The binder covers a surface of UDP-glucose 4-epimerase made largely of loops. A hydrophobic patch of methionine, leucine and phenylalanine side chains is bordered by an acidic stretch that carries a tyrosine, and by a loop rich in glycine and serine. All structures and binding effects described here are inferred by computation, and none has been measured.

Target sequence: MAYTRVDITENAEKALKELKLKHGSVIFHLSGGCCDGSSPMLLPKEDFYLDESDIFMGEIGGVKFYMNEAQFEYWKHTHLTIDITEGRGSSFSLEIPEGYRFVVKSRLLTKEEEHHFNK

Starting binder: SIEEFIEAVEFLIVLLDFMARMLRRMRKQGVSEESTKDFFRRRRPYLIEDTRRVLEALDRVLN

The two are predicted to dock like this:
């Protein structure tokens, strides 16, 4: 059975497909130094410069998902699911003008997942 | 409301942190000044929008 660190809900994936059609190449990035409630940002790929502090978490809906290593220390024992909700976030994220925002839902990794990812 | 103001401030912080990180990376990676300016030209409208929302939320708190 394949293990994933990040998944996406049906509703969020539908929204993501429309955004990819509108904006072309995009990436998800979870940055900042805080809380479970942090929103991932969907960004144009051309505006994102990778370096060694970015951790690749997986691919959802054909879009790569990264977080910085400080955030990874917070999230490393969790599985993340990207969903959408009503509300506003930073205008910088591509979904915000459409009237919704991506959110993170989390759960603890199972023992099998923990051994697979954090061994 | 004060909660609206806090939220707007937090979103502006996220934007500024991202811009600062990309600037540092662009300098470390030797990105030209012209390309760096183009990045900021693309980002400027978002900075203006998020800053305006903070000020609007502050006005609502003060009134």
């Amino acid at each position: 059975m394949a293990y994933t660190r990040v998944d996406i809900t049906e509703n969020a994936e539908k929204a993501l497909k429309e955004l990819k059609l509108k904006h072309g190449s995009v990436i998800f990035h979870l940055s900042g130094g805080c809380c479970d409630g942090s929103s991932p940002m969907l960004l144009p790929k051309e505006d994102f410069y990778l370096d060694e502090s970015d951790i690749f978490m997986g691919e959802i809906g054909g879009v790569k998902f990264y977080m910085n290593e400080a955030q990874f220390e917070y999230w490393k024992h969790t599985h993340l699911t990207i969903d959408i909700t009503e509300g506003r976030g930073s205008s910088f994220s591509l979904e915000i003008p459409e009237g919704y925002r991506f959110v993170v839902k989390s759960r603890l990794l199972t023992k099998e997942e923990e051994h697979h990812f954090n061994k | 409301s004060i909660e609206e103001f806090i939220e707007a401030v937090e979103f502006l912080i996220v934007l500024l942190d991202f811009m600062a990180r990309m600037l540092r990376r662009m300098r470390k990676q030797g990105v030209s000044e012209e390309s760096t300016k183009d990045f900021f030209r693309r980002r400027r409208p978002y900075l203006i929008e998020d800053t305006r929302r903070v000020l609007e939320a502050l006005d609502r708190v003060l009134n």

The binder is a 63-residue pair of helices. Its first helix lays V14, L15 and F18 over the target's M41, L43, F48 and F92, then meets target Y49 with M22, R25 and M26. The second offers R42 and R43 to the acidic stretch and D50 to the serine-rich loop. Each mutant is built on the current lead, the best design so far, and compared with it.

The double replacement M26D and D50S is expected to give a weaker binder than the starting design. Binder M26 originally rests on target Y49, while D50 pairs with target R88 and hydrogen-bonds to S90 and S91. The mutant cannot be placed reliably. Either a charge beside the tyrosine ring or the loss of the carboxylate at position 50 could be responsible, and both replacements are dropped.

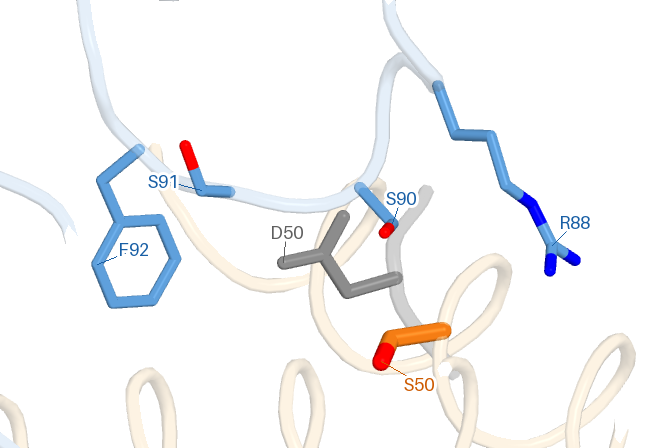
Binder D50S beside target R88, S90, S91 and F92, with the old side chain gray, the new one orange and target residues blue. In every panel, a dashed line is a polar contact in that particular model; the discussion ignores those that don't recur across predictions.

With D17E, the modelled interaction is essentially unchanged. The aspartate, on the first helix, has no consistent partner, and the longer glutamate only grazes target S31. An extra methylene at the margin seems to offer little, and D17 stays.

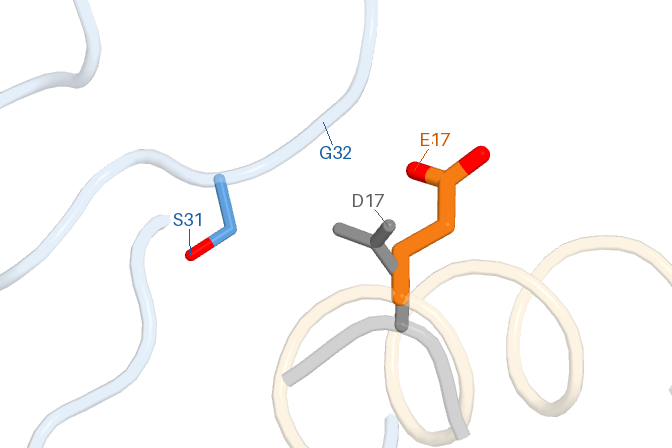
Binder D17E with target S31 and G32.

F39W, on the second helix, is expected to enhance affinity. Phenylalanine lies against target D47; tryptophan keeps that contact and adds a hydrogen bond to the same residue's backbone. The indole NH supplies a donor that a phenyl ring lacks, which plausibly explains the gain, even though binder R42 loses its salt bridge to target E46. This mutant becomes the current lead.

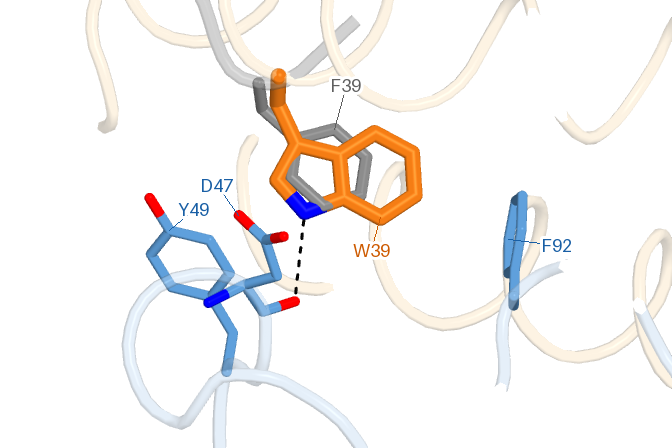
Binder F39W with target D47, Y49 and F92.

A mutant combining V14I, M19F and R25K is level with the current lead by the score. Isoleucine 14 extends the valine's contact with target M41 to S31 and G32, and phenylalanine 19 touches target F92 as methionine does. Lysine 25 retains the hydrogen bond to the target's Y49 backbone and the salt bridge to D54, but gives up arginine's salt bridge to D51 and hydrogen bond to S53. Gains and losses may cancel, and none of the three is kept.

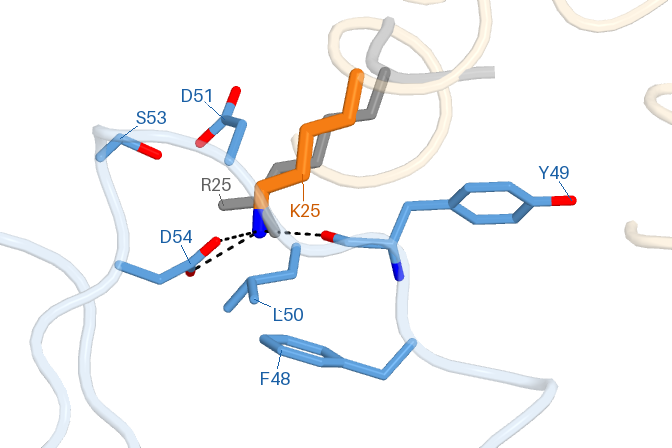
Binder R25K with target F48, Y49, L50, D51, S53 and D54.

Together, F18W, R25K and D50G leave predicted affinity about where it is. Tryptophan 18 stays on the hydrophobic patch, exchanging contact with target F48 for a hydrogen bond to target H29. Lysine again reproduces only part of arginine's network. Glycine 50 forfeits the hydrogen bonds to target S91, although new contacts from binder L15 and R53 to that loop may compensate. The current lead stands.

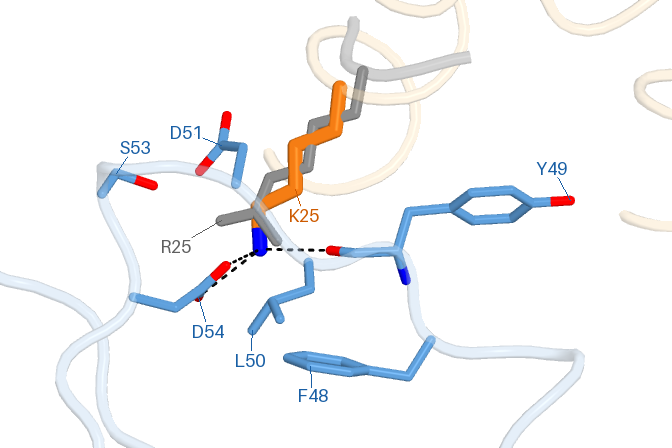
The binder's R25K replacement among target F48, Y49, L50, D51, S53 and D54.

R25N alone makes no appreciable difference to the modelled interaction. Asparagine still bonds to the backbone of target Y49 and lies against Y49 and D51, but it lacks arginine's salt bridges. These seem dispensable here, perhaps because binder K28 takes over the pairing with target D51. Arginine is retained.

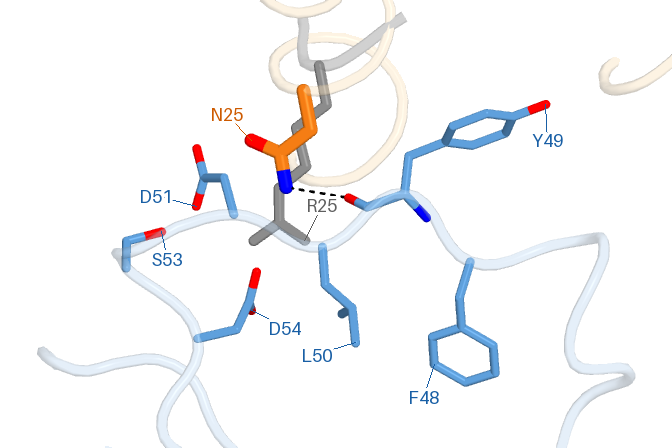
Binder R25N with target F48, Y49, L50, D51, S53 and D54.

The M26W mutant is inferior by the score and is set aside. Methionine 26, near the end of the first helix, fits against target Y49, whereas tryptophan yields no dependable model of the complex. A likely reading is that a slender, flexible chain can settle beside the tyrosine where a broad, rigid indole cannot.

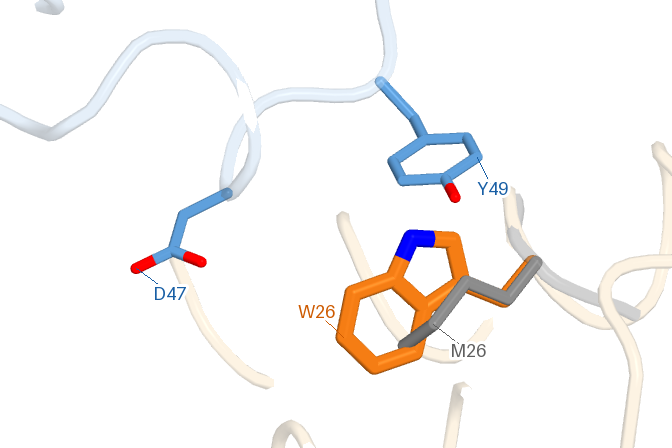
Binder M26W with target D47 and Y49.

When R25A is paired with L47P, the modelled interaction gets weaker. Alanine 25 still touches target Y49 and D51 but makes none of arginine's polar bonds. Binder L47 only brushes target F92, so little direct contact is lost there; proline, however, lacks a backbone NH and may distort the second helix, where W39 no longer rests on target D47. The two effects cannot be separated, and neither replacement is kept.

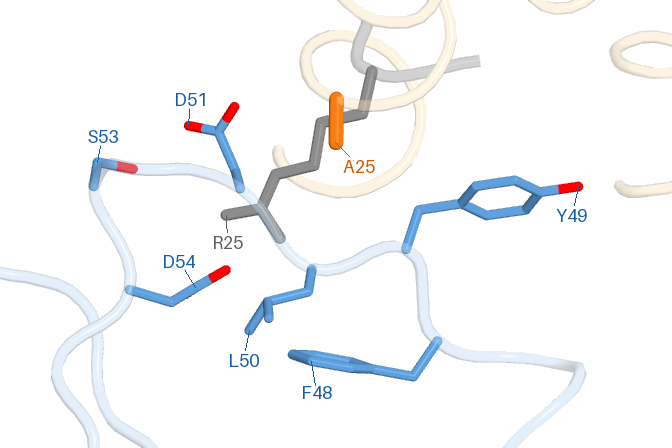
Binder R25A with target F48, Y49, L50, D51, S53 and D54.

The triple mutant F18Y, M19I and R25L is expected to be a far weaker binder. In the current lead, F18 spans the hydrophobic patch, M19 touches target F92 and R25 bonds to the acidic stretch. No trustworthy arrangement emerges for the mutant, which is discarded. A buried hydroxyl, a branched side chain crowding position 19 and a nonpolar leucine among carboxylates are all possible causes.

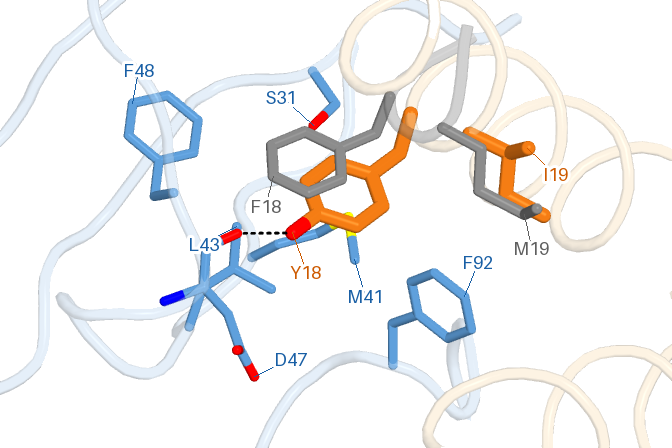
Binder F18Y and M19I with target S31, M41, L43, D47, F48 and F92.

F11D with R43Q makes the modelled interaction stronger. Aspartate 11 remains against target G89 and S90, losing phenylalanine's contact with R101 but gaining a backbone hydrogen bond to S90. Glutamine 43 hydrogen-bonds to target D47 in place of arginine's salt bridge and no longer touches F92, while binder R42 recovers its salt bridge to target E46. Removing one of two adjacent positive charges may help the other find its partners. Both replacements enter the current lead, their individual shares unresolved.

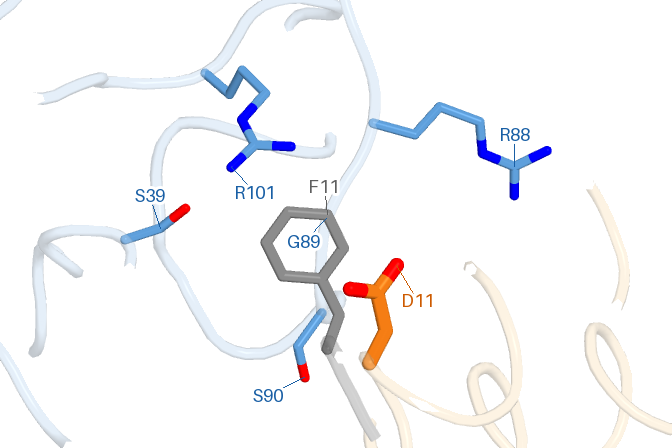
Binder F11D with target S39, R88, G89, S90 and R101.

The charge reversal R21E is superior by the score and is carried forward. Arginine 21, on the first helix, scarcely reaches target N68, and the glutamate sits near target D51, where it should be repelled. Binder I13 gains a contact with target C35, but the local contacts do not explain the improvement.

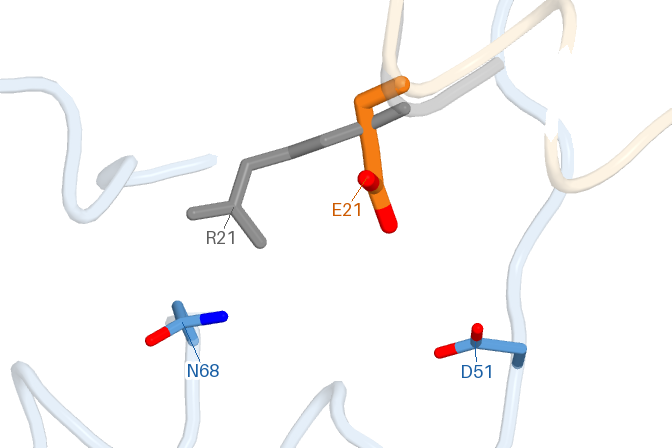
Binder R21E with target D51 and N68.

Introducing M26F and D50Q is expected to reduce affinity greatly. Phenylalanine 26 meets target Y49 as methionine does, but glutamine 50 loses the aspartate's hydrogen bonds to target S90 and S91, and binder D11 loses its backbone bond to that loop. A loosened hold on the serines is a reasonable explanation, although a cost from the ring at position 26 cannot be excluded. The current lead is unchanged.

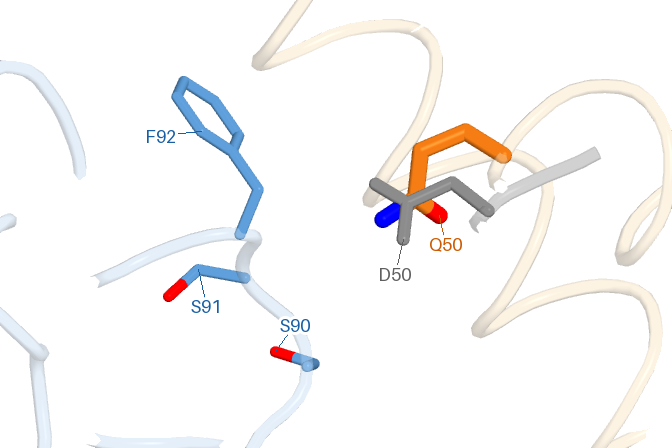
Binder D50Q with target S90, S91 and F92.

Restoring phenylalanine through D11F is about neutral by the score, so D11 stays. The backbone hydrogen bond to target S90 persists, the ring adds contact with target R88, and binder E7 forms a salt bridge to that arginine. Position 11 thus accepts very different side chains. This suggests that R43Q matters more in the earlier pair, though the background now also includes E21.

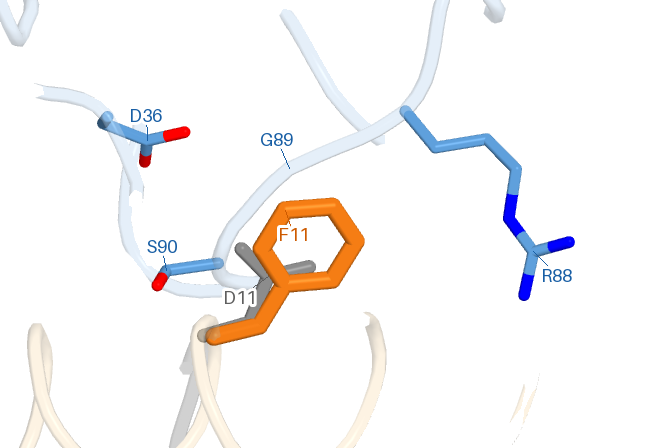
Binder D11F with target D36, R88, G89 and S90.

Y46H is expected to bind about as well as the current lead and is not adopted. On the second helix, either ring lies against target S91 and F92, with a backbone hydrogen bond to S91. Histidine adds a bond to that serine's backbone without evident benefit.

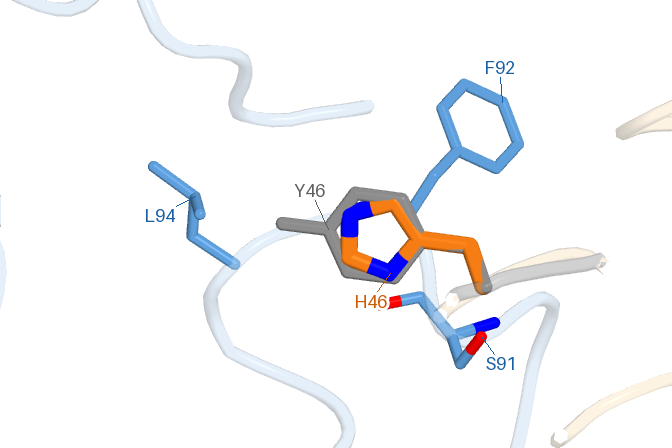
Binder Y46H with target S91, F92 and L94.

Predicted affinity holds steady with E10R. Glutamate and arginine both lean on target C35 from the first helix, so the contact probably depends on their methylene groups more than on charge. The current lead keeps E10.

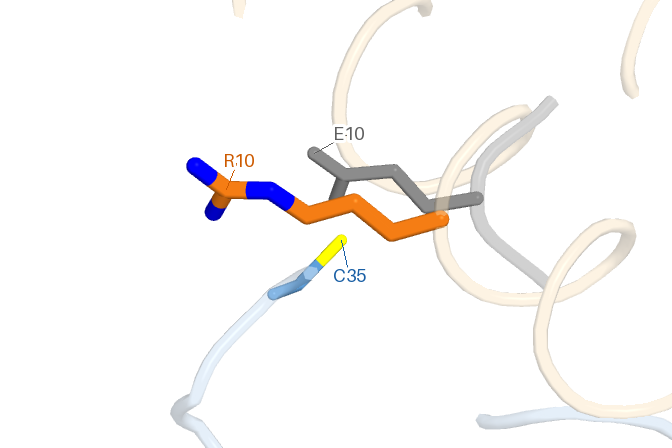
Binder E10R with target C35.

Combining D11F, S35E and Y46H is expected to produce a stronger binder, and all three are adopted. Serine 35, on the second helix, has no regular partner, whereas glutamate reaches target Y49 and hydrogen-bonds to it. Binder F11 and E7 again engage target R88, and H46 preserves tyrosine's contacts with target S91 and F92. Since D11F and Y46H are each neutral on this same lead, S35E is the likeliest contributor, but it is not tested alone and the three may cooperate.

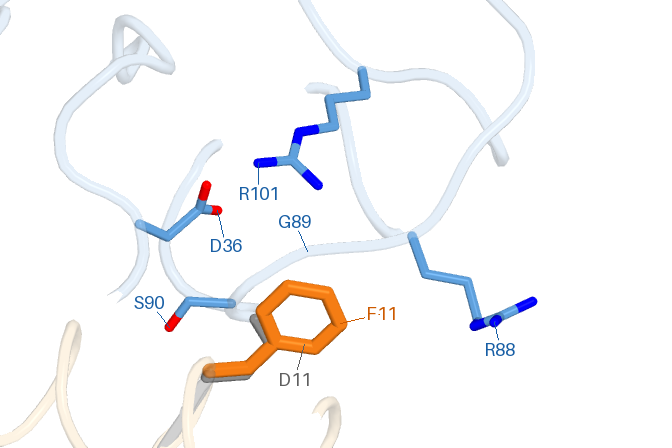
Binder D11F with target D36, R88, G89, S90 and R101.

This mutant is the best of the series, far superior to the start by the score and with a confidently predicted interface. It differs from the start by R21E, S35E, F39W, R43Q and Y46H.

Final binder: SIEEFIEAVEFLIVLLDFMAEMLRRMRKQGVSEEETKDWFRRQRPHLIEDTRRVLEALDRVLN

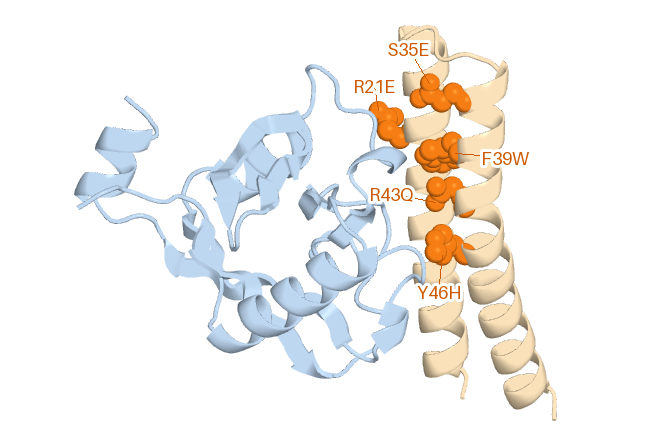
The final complex, with the target pale blue, the binder pale orange and side chains that differ from the start as orange spheres.

The predictions favor a binder with a nonpolar center and hydrogen bonds on both flanks. In the best design, V14, L15, F18 and M22 cover the patch around target L43, F48 and F92. Target Y49 is best served by flexible methionine at binder position 26, probably helped by glutamate at 35. Around target E46 and D47, the favored set is an aromatic hydrogen-bond donor at 39, arginine at 42 and glutamine at 43. Binder position 25 suits a polar side chain able to bond to the target's Y49 backbone, and aspartate at 50 holds target S91, although glycine is tolerated in one combination. Glutamate is preferred to arginine at 21 for reasons that remain unclear, while positions 10, 11, 17 and 46 allow some latitude.

The models disfavor tryptophan at binder position 26. On the less direct evidence of combined replacements, they also argue against aspartate or phenylalanine there, nonpolar residues at 25, serine or glutamine at 50, tyrosine at 18 with isoleucine at 19, and proline within the second helix.